A tryptophan on a strand of the target, a pyridoxamine 5'-phosphate oxidase family protein from Aeromicrobium endophyticum, marked the site for a 71-residue minibinder. It lay among other aromatic residues, beside a helix bearing glutamates. All structures and effects on binding described here were computed, not measured.

Target sequence: MPHCEGPIPRRMGPLLLPGHLRACCASRPWRYPGPMNAFFSDGAARLDEAECLELLDTASVGRMAFVIEGRQHLLPINYVVHDSVVHVRTADGTSFSKLAQGTDVVFEVDYHDDVFRWGWSVTVHGAIRRVDDPAVLAHLQTIRRPQAWAAGERTIVLAVEPDEIAGRRVRLRD

Starting binder sequence: MLTREEALRLIEEADRRASKGRPVWDLISPVVAYYFDTRDEEIKRMIRDFLERRLKSGARVHVEAYMEFLE

Co-folded model of the target and the binder:
């Protein structure tokens, strides 16, 4: 006995479900509690932007993806969030130091807990901006992080100006 | 396996880190696991008190997860 596929013809697929029905489902019916699994017993939930920014504050290392001369890179880097924007400090001569102003990048942070079988990931799509404002640079020096930013070392501070912040959390039962 | 004294120190350290805006969740997960190993109800109460302090500070995602685990 088909439960979800009752008398719905194939030709009544997405073309017969206008956008207003989709909006209704997105706001309420997509979360029907039924005799099936409760929400996300073995699935994922989307995180809103405020949740993503909150989670970015709970970690100190992320990964940045970028392209230089046609080659993809994915490298770990310490970060901080200041005014809701991801900032990183890097030394001259690193792959990060070669990123031009305005270069598209993706920055990602995640968390996994194997005991309780849950986790989350946050992805920031954005563009690189060099940070030269002395007040911002001074403020970043006061933020406590495991890696000290030594005085006198030639370093560059980059910000990821966000185009999109997206995230999800996963919880597995059993 | 943590001892009770170690679990208490992790909660204290997590509170200190929180007051300085540092990451805390790596310290709290082992304390929650200690509760499940021992069923020490005083530790459970201390975890819940810590979570409530974090919720007041805006830490909804981790707090909701751990509150649900403790039920």
């Amino acid at each position: 006995m088909p439960h979800c596929e009752g008398p719905i013809p194939r030709r009544m697929g997405p073309l017969l479900l206008p956008g207003h029905l989709r909006a209704c489902c997105a706001s309420r019916p997509w979360r029907y509690p039924g005799p099936m699994n409760a929400f996300f017993s073995d699935g994922a939930a989307r995180l809103d932007e405020a949740e993503c920014l909150e989670l970015l504050d709970t970690a100190s290392v992320g990964r940045m993806a970028f392209v230089i001369e046609g080659r993809q890179h994915l490298l770990p880097i310490n970060y901080v969030v200041h005014d809701s924007v991801v900032h990183v400090r890097t030394a001259d001569g690193t792959s990060f130091s070669k990123l031009a102003q305005g270069t598209d990048v993706v920055f990602e942070v995640d968390y996994h807990d194997d005991v309780f079988r849950w986790g989350w990931s946050v992805t920031v799509h954005g563009a690189i901006r060099r940070v030269d404002d002395p007040a911002v640079l001074a403020h970043l020096q006061t933020i406590r992080r495991p890696q000290a930013w030594a005085a006198g070392e030639r370093t560059i501070v980059l910000a990821v100006e966000p185009d999109e912040i997206a995230g999800r959390r996963v919880r597995l039962r059993d | 396996m943590l001892t009770r004294e170690e679990a208490l120190r992790l909660i204290e350290e997590a509170d200190r880190r929180a007051s300085k805006g540092r990451p805390v969740w790596d310290l709290i997960s082992p304390v929650v696991a200690y509760y499940f190993d021992t069923r020490d109800e005083e530790i459970k109460r201390m975890i819940r008190d810590f979570l409530e302090r974090r919720l007041k500070s805006g830490a909804r995602v981790h707090v909701e997860a751990y509150m649900e685990f403790l039920e």

In the starting model, binder helix 4 covered this tryptophan, W118, and reached target E51 and E54, while helix 2 faced the target loop carrying F116. Each mutant was compared with the parent sequence, the best design up to that point.

Y66E replaced a helix 4 tyrosine that hydrogen-bonded to target Y111 and D113 and lay against F116 and W118. The mutation was computed to be strongly unfavorable, and no reliable complex emerged. Glutamate probably gave up the aromatic packing while bringing a negative charge near D113.

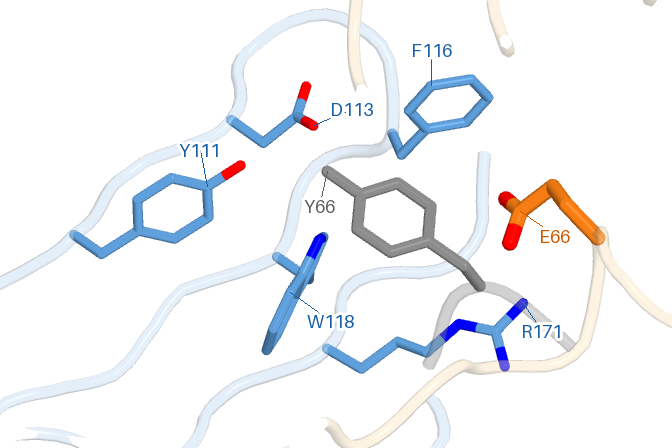
Y66E overlaid on the parent pose near target Y111, D113, F116 and W118, with the old side chain gray, the new one orange and target residues blue. In every panel, a dashed line is a polar contact in that particular model; the text counts only contacts that most of the models share.

Binder E68, also in helix 4, only grazed target R171 before its mutation to tyrosine. E68Y was computed to be highly unfavorable and left the binder's placement uncertain. A negative charge near R171 may have mattered, although so faint a contact did not explain the size of the effect.

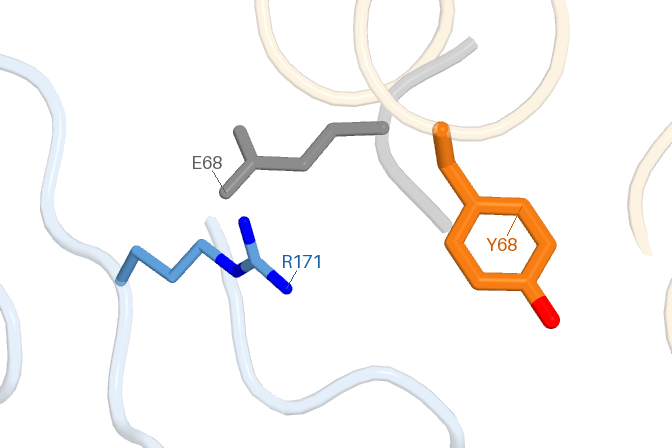
E68Y overlaid on the parent pose beside target R171.

V61R altered a helix 4 valine that rested on target E51, E54 and L55 and made a backbone hydrogen bond to E54. The computed effect was very unfavorable, with no dependable binding mode. Despite the nearby glutamates, a long, charged side chain apparently could not replace compact hydrophobic packing beside L55.

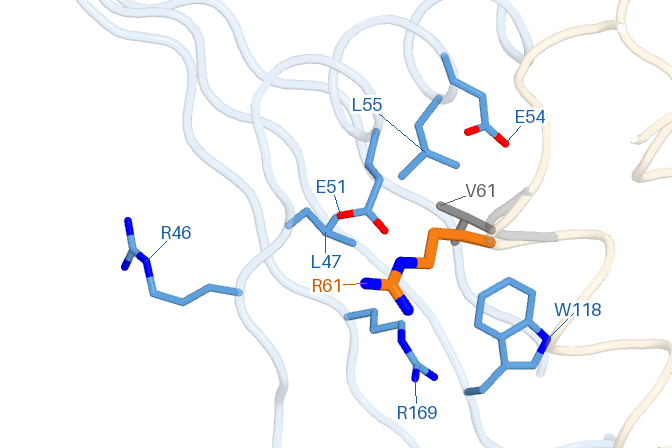
V61R overlaid on the parent pose among target L47, E51, E54, L55 and R169.

F69M exchanged a helix 4 phenylalanine that contacted target F116, W118 and R171. This mutation was computed to be about neutral and was not kept. In a shifted pose, M69 still touched F116 and W118 but not R171, while binder A33 reached F116 and V61 stopped packing against E54. A flexible hydrophobic side chain seemed an adequate substitute for the ring.

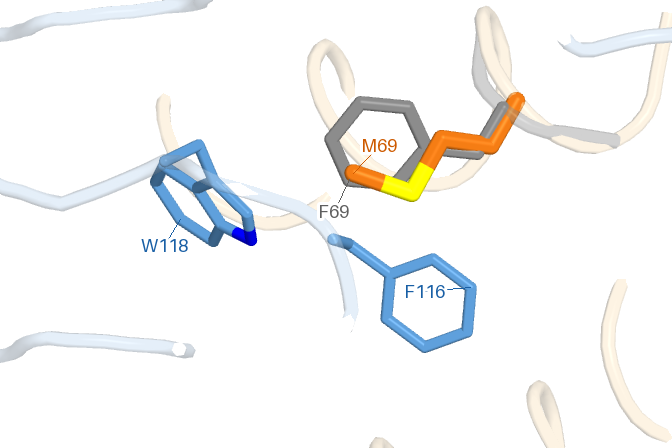
F69M near target F116 and W118, with the parent overlaid on the mutant pose.

In helix 2, V32A shortened a side chain that leaned on target F116. It was computed to be favorable, and the mutant became the parent sequence. Alanine kept the F116 contact as the binder shifted, suggesting that a smaller group let the helix settle more comfortably against the ring.

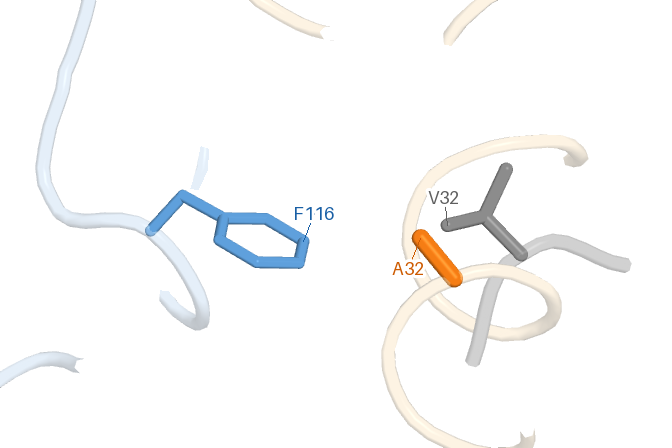
V32A beside target F116.

G21Q, at a binder loop position without persistent target contact, was combined with V61R, at the valine facing target E51, E54 and L55. The pair was computed to be strongly unfavorable, and the binder could not be placed reliably. V61R had behaved this way alone and probably sufficed, leaving the effect of G21Q unknown.

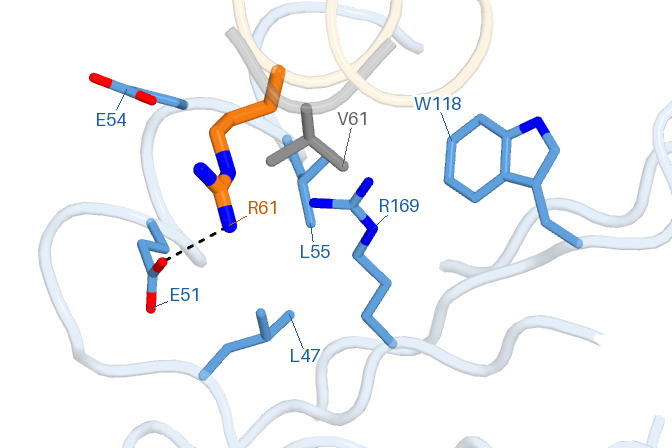
V61R from the double mutant among target L47, E51, E54, L55 and R169.

A32K put lysine in place of the binder alanine that touched target F116. Its computed effect was highly unfavorable, and no well-defined complex resulted. Together with V32A, this suggested that the space against F116 suited a small nonpolar group and tolerated length or charge poorly.

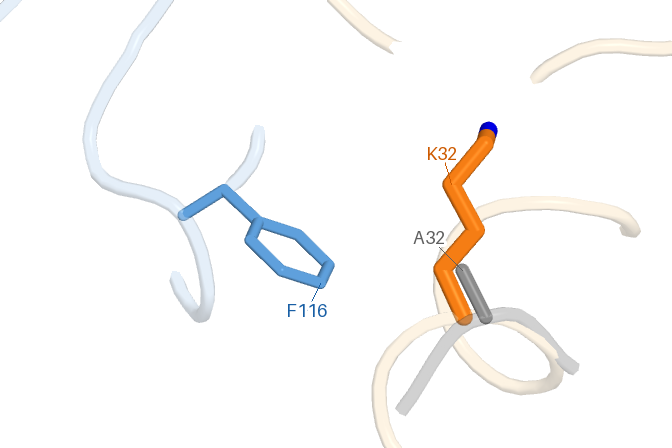
A32K beside target F116.

Another mutant paired K20F in helix 1 with R60E in helix 4. K20 had no lasting target contact, whereas R60 formed a salt bridge with target E51 and a backbone hydrogen bond to E54. Together the mutations were computed to be very unfavorable, leaving the pose unresolved. Repulsion between E60 and the target glutamates was a plausible cause, but neither mutation was examined alone.

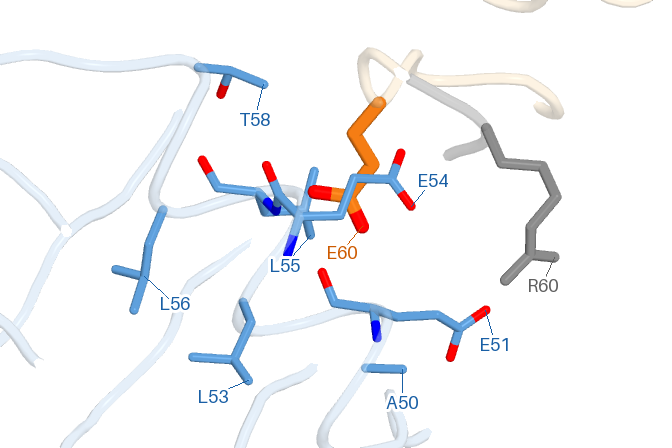
R60E overlaid on the parent pose near target E51, E54, L55 and T58.

F69N introduced a small amide where the binder's ring had met target F116, W118 and R171. It was computed to be unfavorable. N69 retained only F116, and as the pose moved, binder P23 lost target T58 and A59, and W25 lost T58. New contacts, binder F36 on V115 and a salt bridge from E68 to R171, apparently did not make up for these losses. Asparagine was probably too short and polar to cover W118 as phenylalanine and methionine had.

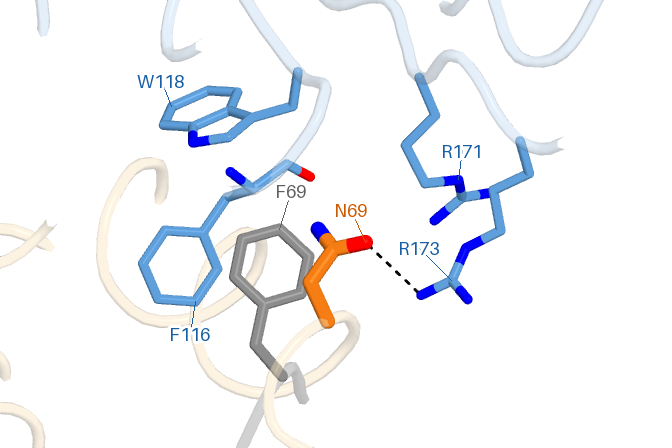
F69N near target F116, W118, R171 and R173.

F36Y and F69W jointly enlarged two binder aromatics, the first touching target F116 from helix 2 and the second touching F116, W118 and R171. The computed outcome was unfavorable. In the altered pose, Y36 merely brushed F116 and W69 contacted F116 alone, although binder E68 gained a salt bridge with R171. The larger rings may have fitted less well, but their separate effects could not be distinguished.

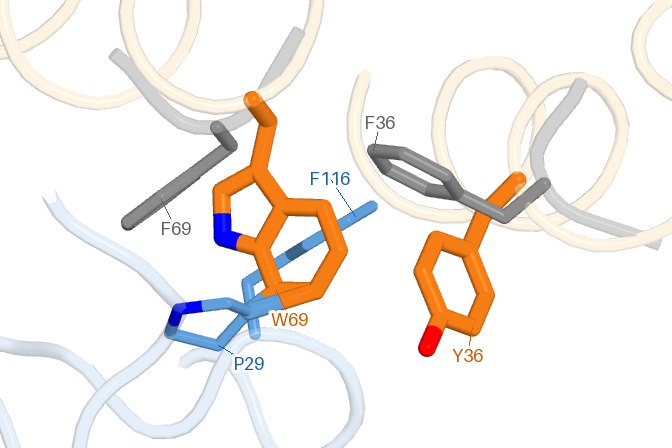
F36Y and F69W near target P29 and F116, with the parent overlaid on the mutant pose.

Binder S29 in helix 2 hydrogen-bonded to target D113. Its mutation to histidine, S29H, was computed to be strongly unfavorable. H29 nevertheless kept that bond and added packing against D113 and V115 in a shifted pose. These contacts did not explain the result, though the bulkier ring may have displaced the helix.

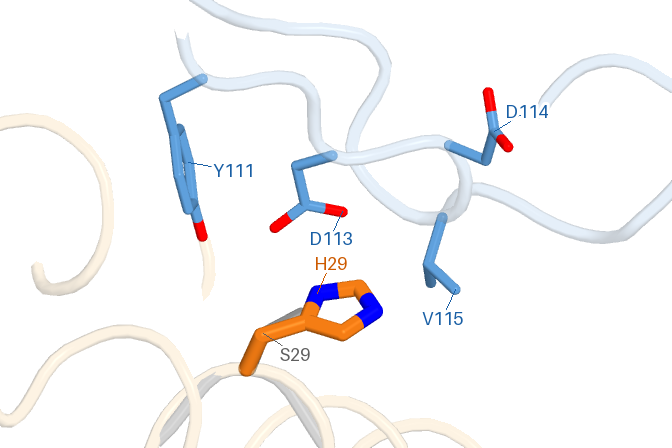
S29H near target Y111, D113, D114 and V115, with the parent overlaid on the mutant pose.

Y66T placed threonine where the binder's tyrosine bonded to target Y111 and D113 and packed against F116 and W118. The change was computed to be highly unfavorable and yielded no trustworthy pose. Threonine has a hydroxyl but little reach, so this result, like Y66E, implied a need for the ring that both packed and carried the hydroxyl to its partners.

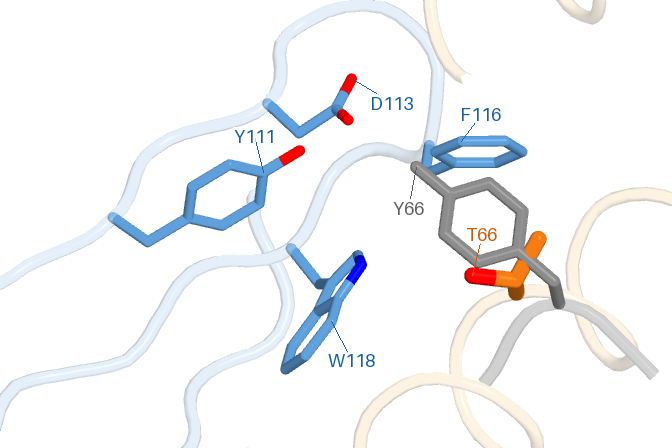
Y66T near target Y111, D113, F116 and W118.

H62M replaced a helix 4 histidine that touched target T58, Y111, W118 and W120 and hydrogen-bonded to W120. The mutation was computed to be favorable and joined V32A in the parent sequence. M62 kept the aromatic contacts, traded T58 for L55 and gave up the hydrogen bond. Elsewhere, binder Y66 gained a hydrogen bond to W118, and R60 lost its salt bridge with E51. This largely hydrophobic pocket seemed to reward flexible nonpolar packing more than the histidine's polar bond.

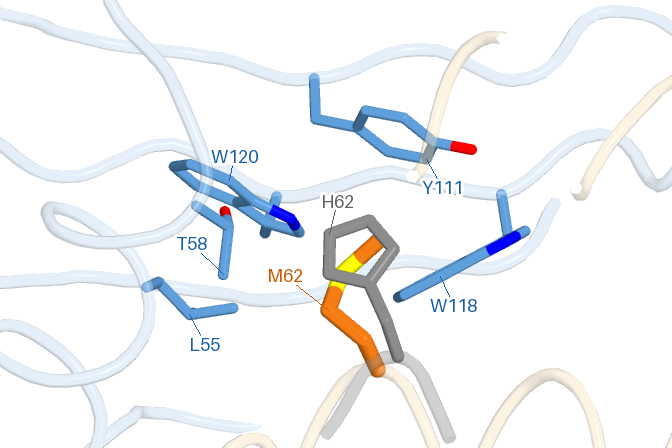
H62M among target L55, T58, Y111, W118 and W120.

V61I and A65T were made together in helix 4. V61 had packed against target E51 and L55, with a backbone hydrogen bond to E54, and A65 had touched target F39, F40 and W118. The combination was computed to be favorable, and both mutations were carried forward. I61 kept the valine's contacts and added packing on E54, while T65 touched only W118. Binder R60 regained its salt bridge with E51, and W25 left T58. Slightly larger branched side chains may have filled the interface better, although neither could be credited individually.

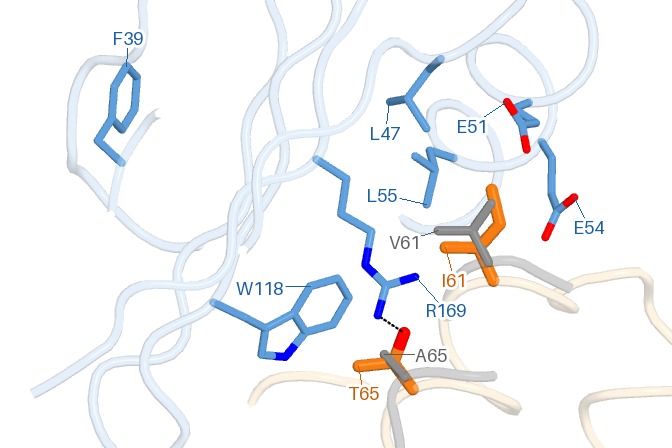
V61I and A65T near target F39, E51, E54, L55 and W118.

S19A removed a hydroxyl from a helix 1 residue that had no consistent contact with the target. Its computed effect was essentially neutral, so the parent sequence was retained. The pose shifted, but A19 likewise stayed out of steady contact, which probably accounted for the indifference.

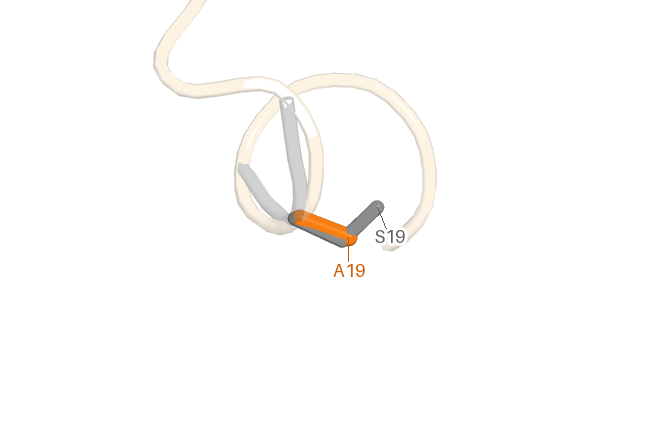
S19A with the parent overlaid on the mutant pose and no target residue near enough to be drawn.

The best design carried V32A, V61I, H62M and A65T. It was computed to be far more favorable than the starting binder, and its interface was predicted with confidence.

Final binder sequence: MLTREEALRLIEEADRRASKGRPVWDLISPVAAYYFDTRDEEIKRMIRDFLERRLKSGARIMVETYMEFLE

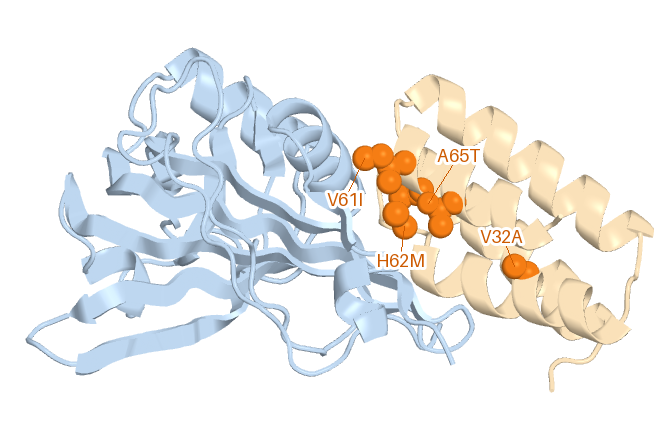
The final complex, with the target pale blue, the binder pale orange and the side chains changed by V32A, V61I, H62M and A65T as orange spheres.

Overall, the predictions favored a binder whose helix 4 covered the target's aromatic patch with mostly hydrophobic side chains. They preferred tyrosine at binder position 66, packing on F116 and W118 and hydrogen-bonding to Y111, D113 and W118, and methionine at 62, among L55, Y111, W118 and W120. Position 69 accepted phenylalanine or methionine, and isoleucine at 61 with threonine at 65 was favored as a pair. Complementary charges flanked this core, with binder R60 meeting target E51 and binder E68 meeting target R171. On helix 2, small residues were preferred: alanine at 32 against F116 and serine at 29 beside D113.

The predictions disfavored long, charged side chains at binder positions 32 and 61, histidine at 29, loss of the ring at 66, tyrosine at 68 and a short polar residue at 69. Charge reversal at 60 and larger rings at 36 and 69 also appeared best avoided, although that evidence came only from double mutants.